Redesigning a minibinder against the Pseudomonas carbon storage regulator

The target is the carbon storage regulator from Pseudomonas: MRGLTLTRTTGQQIHLKVEEGISAEELLEELKAGIMITLLEYRSGGARINIQAPDCVGIGRPEYRTVEDMA

The starting minibinder is: GSSESLAGLDIFLDVDIGKLIVPISFRVNGKDKPVTFDITKLSIKELKKVQKKALKLVSKSKHKKEYEALINSIFKSLFEIKKNS

Predicted complex (target, then binder):
């Protein structure tokens, strides 16, 4: 299985962002392979998701960013 | 003007257990309102309209070509998920 496999529960997100330092030409060339999002499995408590993306597209988990900001 | 980097486009995929991946949010250069959609309730025709709206959000970017390629690649995958569900 190529790409990054994540387990997510309801309300969690996956963040896709272009990595710093890539040129426009490199990004367009890398994107010819495409981005593939596949639901591998889900059950009560979670979903397993595979994302195949070029290395120039970062895949992250943003859920830690704002918990303390609610105060 | 201001400098706009390729890393100015943020895309968030929200997960809803029991359904396909649901709404996509876009934010360009930290600028305000993300565009969020619930693709599980849309026809293929309506999903194409959502794609067009997302493309419009980036239409004035100096990185329009690159952002459109990224958005189109994501939507191609979303169309496949919807066809297979």
């Amino acid at each position: 299985m190529r790409g990054l496999t994540l387990t997510r529960t309801t309300g969690q997100q996956i963040h896709l962002k272009v990595e710093e330092g890539i040129s426009a030409e490199e990004l367009l060339e890398e994107l010819k392979a495409g981005i593939m999002i596949t639901l591998l499995e889900y059950r009560s408590g979670g979903a397993r998701i595979n994302i195949q993306a070029p290395d120039c597209v970062g895949i992250g988990r943003p859920e830690y960013r704002t918990v303390e900001d609610m105060a | 003007g201001s400098s706009e980097s390729l890393a100015g486009l943020d895309i968030f995929l929200d997960v809803d257990i029991g359904k396909l991946i649901v709404p996509i949010s876009f934010r360009v250069n930290g600028k305000d309102k993300p565009v969020t959609f619930d693709i599980t309730k849309l026809s293929i025709k309506e999903l194409k309209k959502v794609q067009k709206k997302a493309l419009k959000l980036v239409s004035k970017s100096k990185h329009k070509k690159e952002y459109e390629a990224l958005i189109n690649s994501i939507f191609k995958s979303l169309f496949e998920i919807k066809k297979n569900s």

All structures and outcomes here come from a computer model, and none has been measured in a laboratory.

The first candidate carries D10E/D14E, and predicted affinity rises sharply. In the binder's first strand, Glu10 keeps the hydrogen bond and packing with target His15, while a salt bridge to target Lys17 gives way to packing. Binder Glu14 reaches target Gly11 as well as Gln13. Longer side chains may lie better along this surface, though neither substitution is tested alone. This candidate becomes the template, the best design so far, on which further substitutions are made.

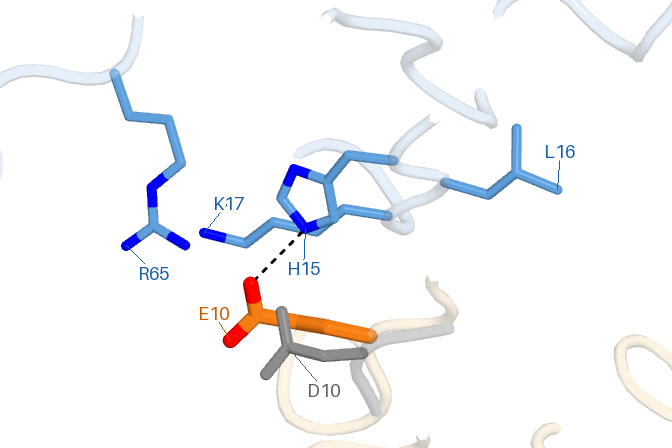
D10E, with the old side chain gray, the new one orange, and target His15, Leu16, Lys17 and Arg65 blue. Each close-up shows one of several predicted models, with close polar atoms joined by dashes; the description keeps to bonds found in a majority of the models.

F12E/E14T/I17K brings a large predicted loss, and the model cannot place the binder reliably. In the template, Phe12 rests against target Gln13, His15 and Pro62, Glu14 against target Gly11 and Gln13, and Ile17 against target Thr10 and Tyr42. Trading a broad aromatic ring for a charge is one plausible cause.

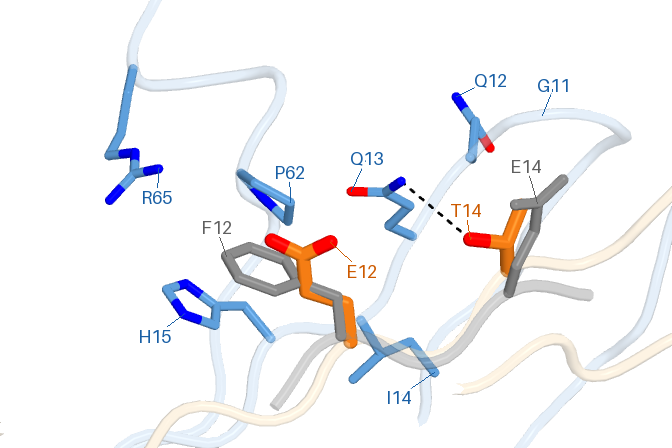
F12E and E14T near target Gly11, Gln13, His15 and Pro62.

With E10L/V15A, the binder is far less likely to bind, by the model, and its position is uncertain. Leucine cannot form the side-chain hydrogen bond to target His15, and alanine is probably too short to replace valine against target Arg8 and Ile49.

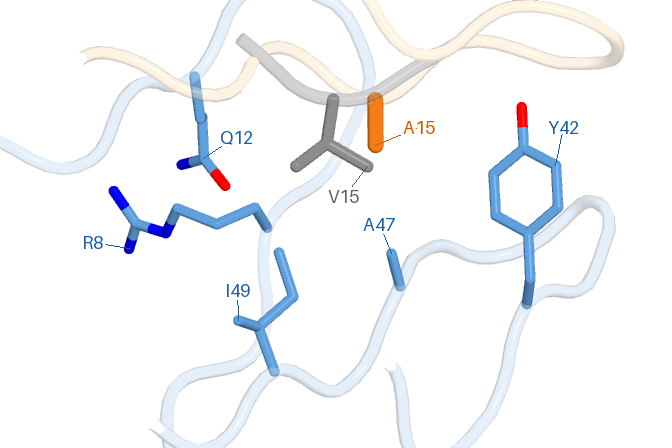
V15A among target Arg8, Tyr42, Ala47 and Ile49.

Next comes E10L/L13I, for which predicted affinity falls steeply. No dependable complex emerges. Binder Leu13 pairs backbone to backbone with target Ile14, and isoleucine, branching nearer the backbone, might disturb that fit. However, E10L is shared with the previous candidate and could explain both losses.

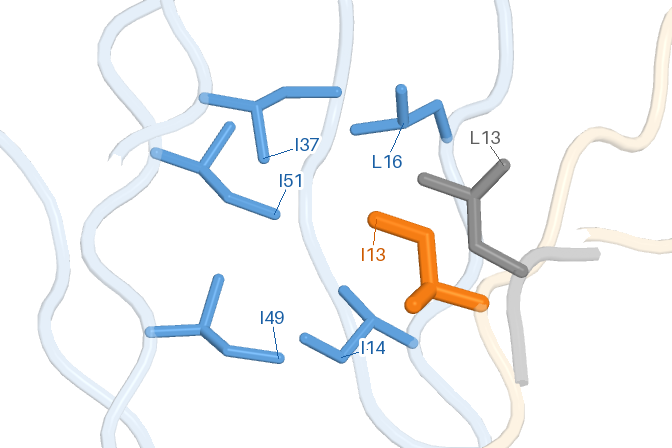
L13I beside target Ile14, Leu16, Ile37 and Ile49.

I17P/L20K gives a predicted gain and becomes the template. In a loop of the binder, Ile17 touches target Thr10 and Tyr42, with a backbone hydrogen bond to the former; Pro17 lies against target Gly46 and Ala47 instead. In the binder's second strand, Leu20 only grazes target Ile37 and Ile49, whereas Lys20 meets target Tyr42. Proline may steady the loop, and lysine's long hydrocarbon stem can suit an aromatic ring.

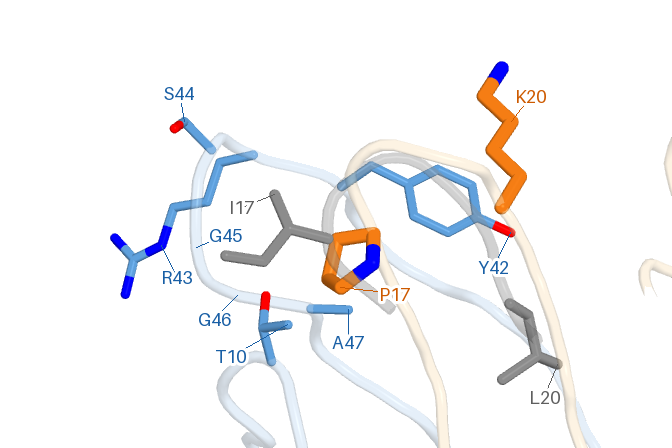
I17P and L20K with target Thr10, Tyr42, Gly46 and Ala47.

The candidate A7G/I21T/P34Q/L55I is more likely to bind, by the model, and all four substitutions carry forward. Binder Gly7 largely gives up alanine's contact with target Lys17, and the other three positions make no lasting contact. Elsewhere, binder Leu6 shifts from target Ile22 and Ala24 to Val18, and binder Ile11 gains packing against target Leu16. The contacts do not clearly explain the gain.

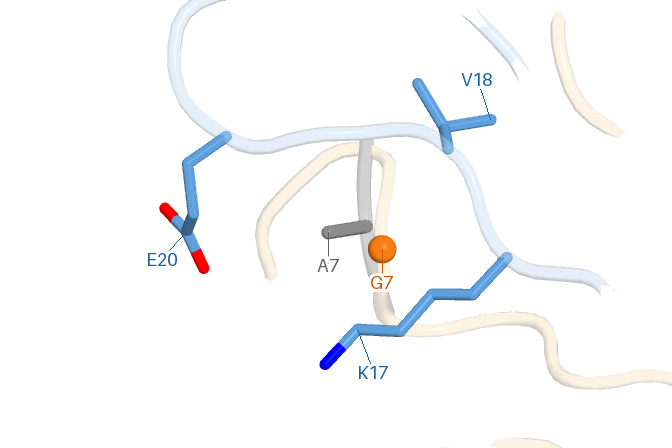
A7G near target Lys17, Val18 and Glu20.

G7S/E14G/D16G/P17K leaves predicted affinity about level, so the template stays. Binder Ser7 touches target Lys17 and hydrogen bonds to target Glu20. Meanwhile, the new glycines give up hydrogen bonds to target Gly11 and Thr10, and the lysine loses proline's packing. These changes may offset one another, or this stretch of the binder may simply be tolerant.

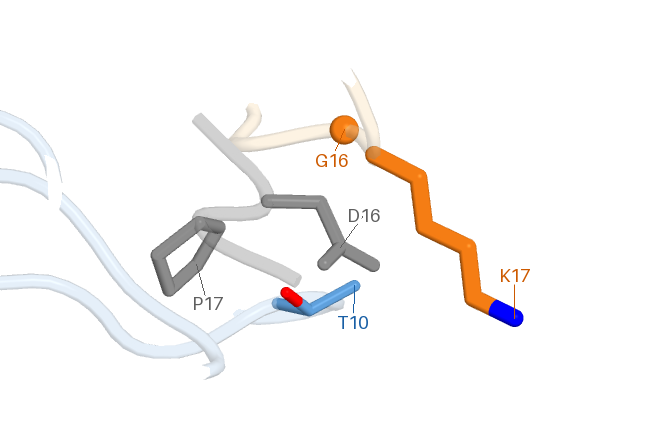
P17K and D16G near target Thr10, with the old binder laid onto the new pose.

Under F12L/L13Y/E66K/L78A, predicted affinity falls a long way, with no trustworthy binding arrangement. Binder Leu13 sits against target Ile14 and Ile37, where a larger, more polar tyrosine may fit poorly. The candidate also removes the ring of binder Phe12 and reverses the charge of binder Glu66, next to target Ala24 and Leu27, so the cause is unresolved.

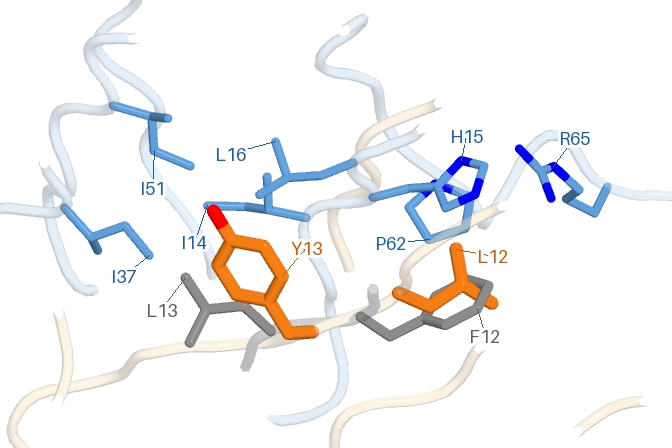
L13Y and F12L laid onto the template's pose, near target Ile14, His15, Ile37 and Pro62.

For E10Q/L13H/V15L/I74L, the result is a large predicted loss. The model settles on no convincing complex. Histidine brings polarity to the same hydrophobic patch, while the leucines replace binder Val15, against target Tyr42, Ala47 and Ile49, and binder Ile74, against target Ile35. Any of these could spoil a close fit.

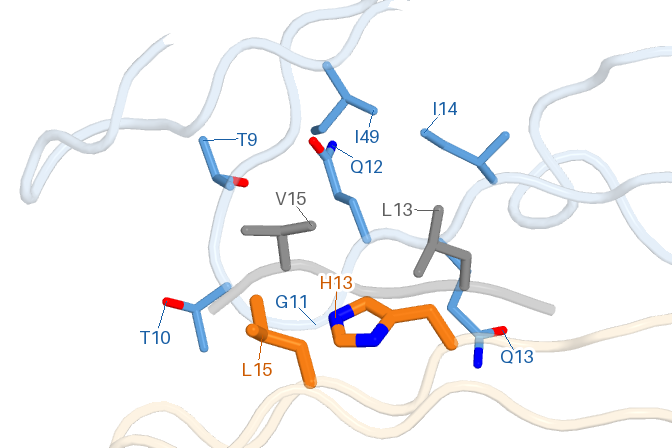
L13H and V15L laid onto the template's pose, near target Gln12, Ile14 and Ile49.

V22I/E46D makes the binder less likely to bind, by the model. Binder position 22 only brushes the target with either side chain, and position 46, in the first helix, has no stable contact. Binder Leu13 loses its packing against target Ile37, which may account for the decline.

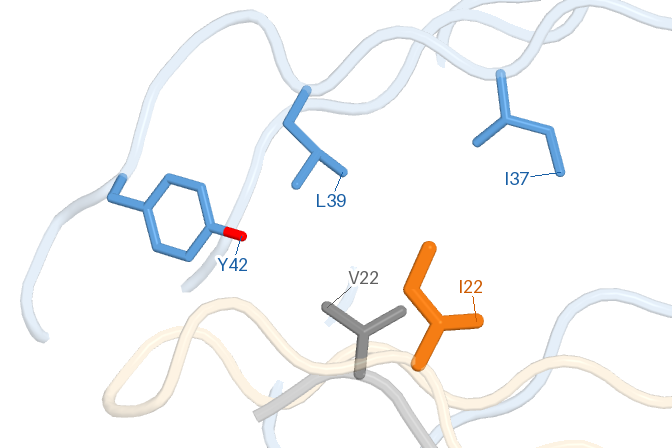
V22I beside target Ile37, Leu39 and Tyr42.

With S3E/K41S, predicted affinity falls. Neither binder loop position holds a contact before or after. Binder Glu14 picks up target Gln13, but binder Leu13 no longer packs against target Ile14 or Ile37, suggesting an indirect effect on how the first strand sits.

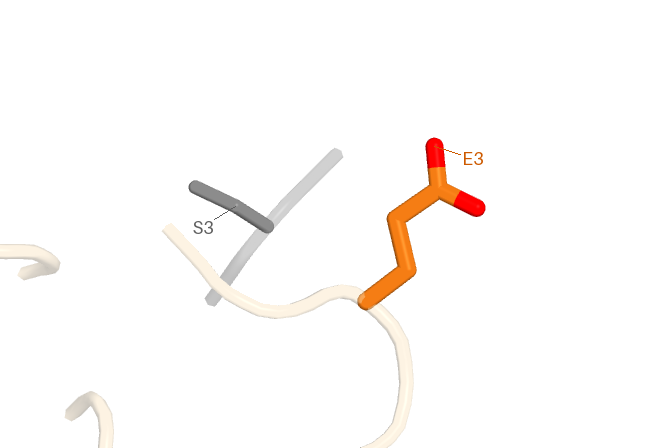
S3E, with the old binder laid onto the new pose and no target residue close enough to draw.

S2D/V22I/P23I yields a predicted gain and is adopted as the template. Binder Ile22 now rests against target Leu39, which valine scarcely reaches. Binder Pro17 adds a contact with target Thr9, and binder Ser73 hydrogen bonds to the backbone of target Ile35. Since V22I accompanies a loss in an earlier candidate, its companions appear to matter. Neither contacts the target steadily here, but removing a proline could make the second strand more regular.

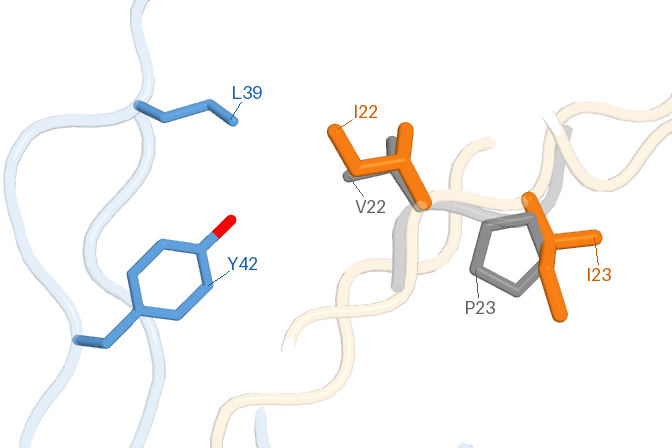
V22I and P23I near target Leu39 and Tyr42.

The pair P17I/K33E produces a predicted loss. Binder Ile17 keeps proline's contacts and adds target Tyr42 and a backbone hydrogen bond to target Thr10. However, binder Val15 leaves target Tyr42 and Ile49 for Arg8, and binder Asp16 loses its own hydrogen bond to target Thr10. Binder position 33 stays out of contact. The isoleucine seems to gain at its neighbors' expense.

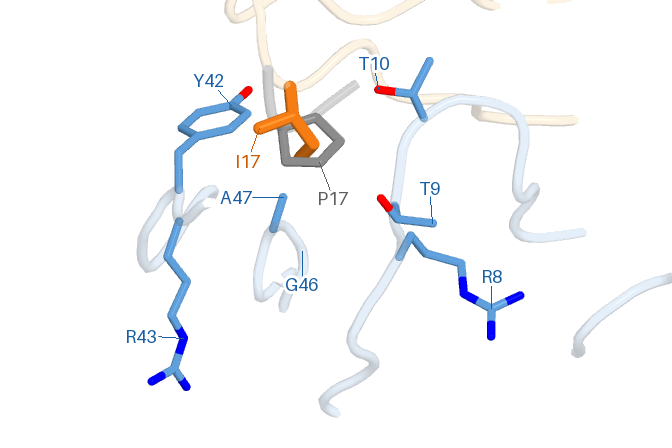
P17I among target Thr9, Thr10, Tyr42, Gly46 and Ala47.

Given V15L/K65I/S77V, the model finds the binder much less likely to bind. Binder Leu15 keeps target Ile49 but loses target Tyr42 and Ala47, and binder Leu13 loses target Ile37. In the binder's second helix, Val77 lacks the hydroxyl with which serine bonds to the backbone of target Ile37, while binder Ile65 still meets target Leu28. Both the altered strand packing and the missing hydrogen bond may contribute.

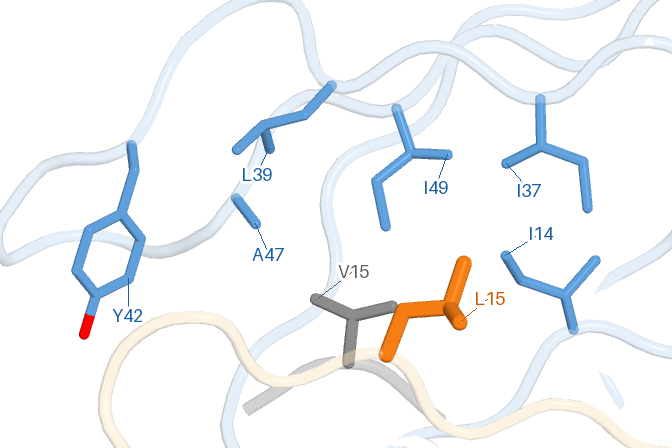
V15L with target Ile37, Tyr42, Ala47 and Ile49.

A69Y/L70W sends predicted affinity sharply down. Binder Tyr69 reaches target Leu28, Leu31 and Lys32, where alanine makes little contact. Binder Trp70 extends beyond target Leu31 to Leu16, Val18, Ile35 and Val57, while binder Ser73 loses its packing against target Ile35. The added contacts do not explain the loss, though the rings may be too bulky for the helix to seat well.

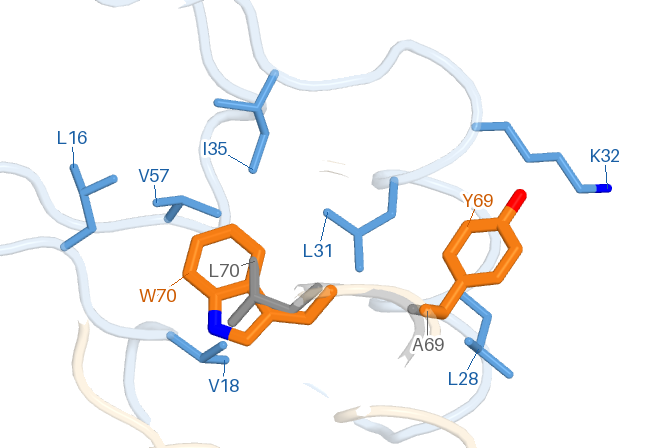
L70W and A69Y among target Leu16, Leu28, Leu31, Lys32 and Ile35.

The next candidate carries E10K/L13R/K20A/S77M, and predicted affinity falls heavily, leaving no reliable placement. Binder Arg13 would put a charge against target Ile14 and Ile37, and binder Lys10 may be repelled by target Lys17. Alanine probably cannot reach target Tyr42 as binder Lys20 does, and methionine cannot supply serine's hydrogen bond to the backbone of target Ile37.

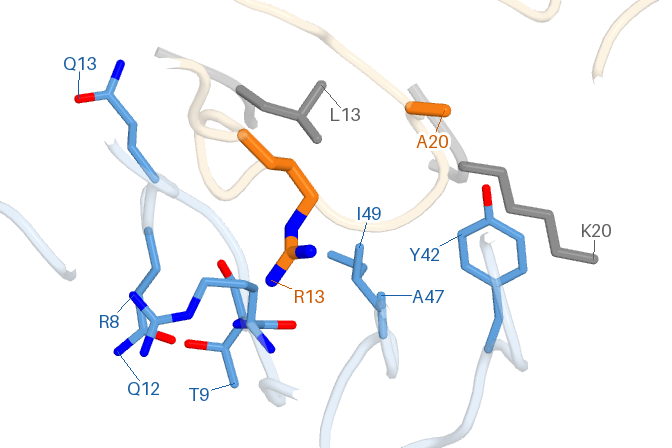
L13R and K20A laid onto the template's pose, near target Arg8, Tyr42 and Ile49.

P17I/I23P/Q34P/K41S results in a large predicted loss. Binder Ile17 again broadens its own contacts as binder Val15 leaves target Tyr42 and Ile49, and binder Ile11 also loses packing against target Leu16. The other substituted positions lack steady contacts, but returning prolines to the second and third strands may strain the binder's sheet.

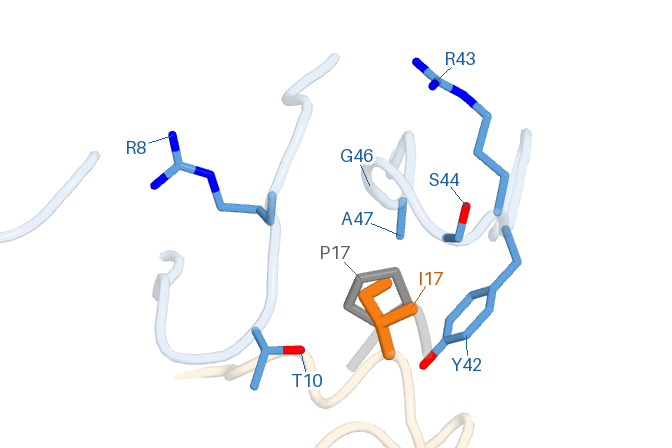
P17I near target Thr10, Tyr42, Ser44, Gly46 and Ala47.

The best design overall is the template established by S2D/V22I/P23I, with predicted affinity far above the start: GDSESLGGLEIFLEVDPGKKTIIISFRVNGKDKQVTFDITKLSIKELKKVQKKAIKLVSKSKHKKEYEALINSIFKSLFEIKKNS

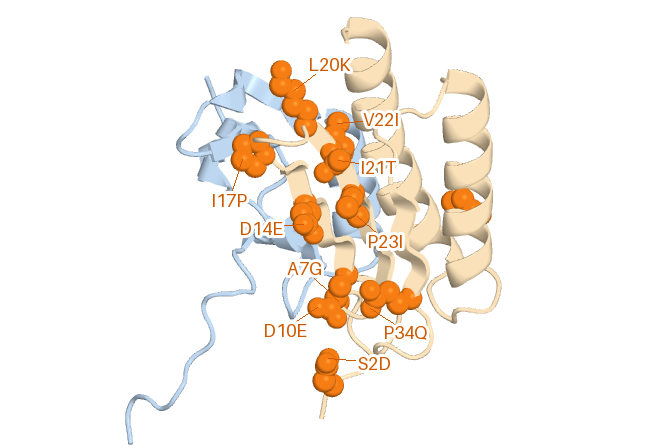
The final complex, with the target pale blue, the binder pale orange and side chains that differ from the start as orange spheres.

The predictions favor a binder whose first strand pairs through Ile11 and Leu13 with the backbone of target Leu16 and Ile14. Along that strand they favor glutamates at 10 and 14, an aromatic ring at 12, leucine at 13 against target Ile37, and a compact valine at 15 against target Ile49. Beyond it, the preferred binder has proline at 17, lysine at 20 against target Tyr42, and isoleucines at 22 and 23. Its second helix offers moderately sized hydrophobic side chains at 70, 74 and 81, and serines at 73 and 77 that hydrogen bond to the target's backbone.

Predicted losses accompany replacing binder Glu10, Phe12, Leu13, Val15 or Ser77, putting large rings at 69 and 70, and restoring isoleucine at 17 or prolines in the strands. Because substitutions always come in groups, these preferences are inferences, but together they favor preserving the fit of the strand and helix over simply adding contacts.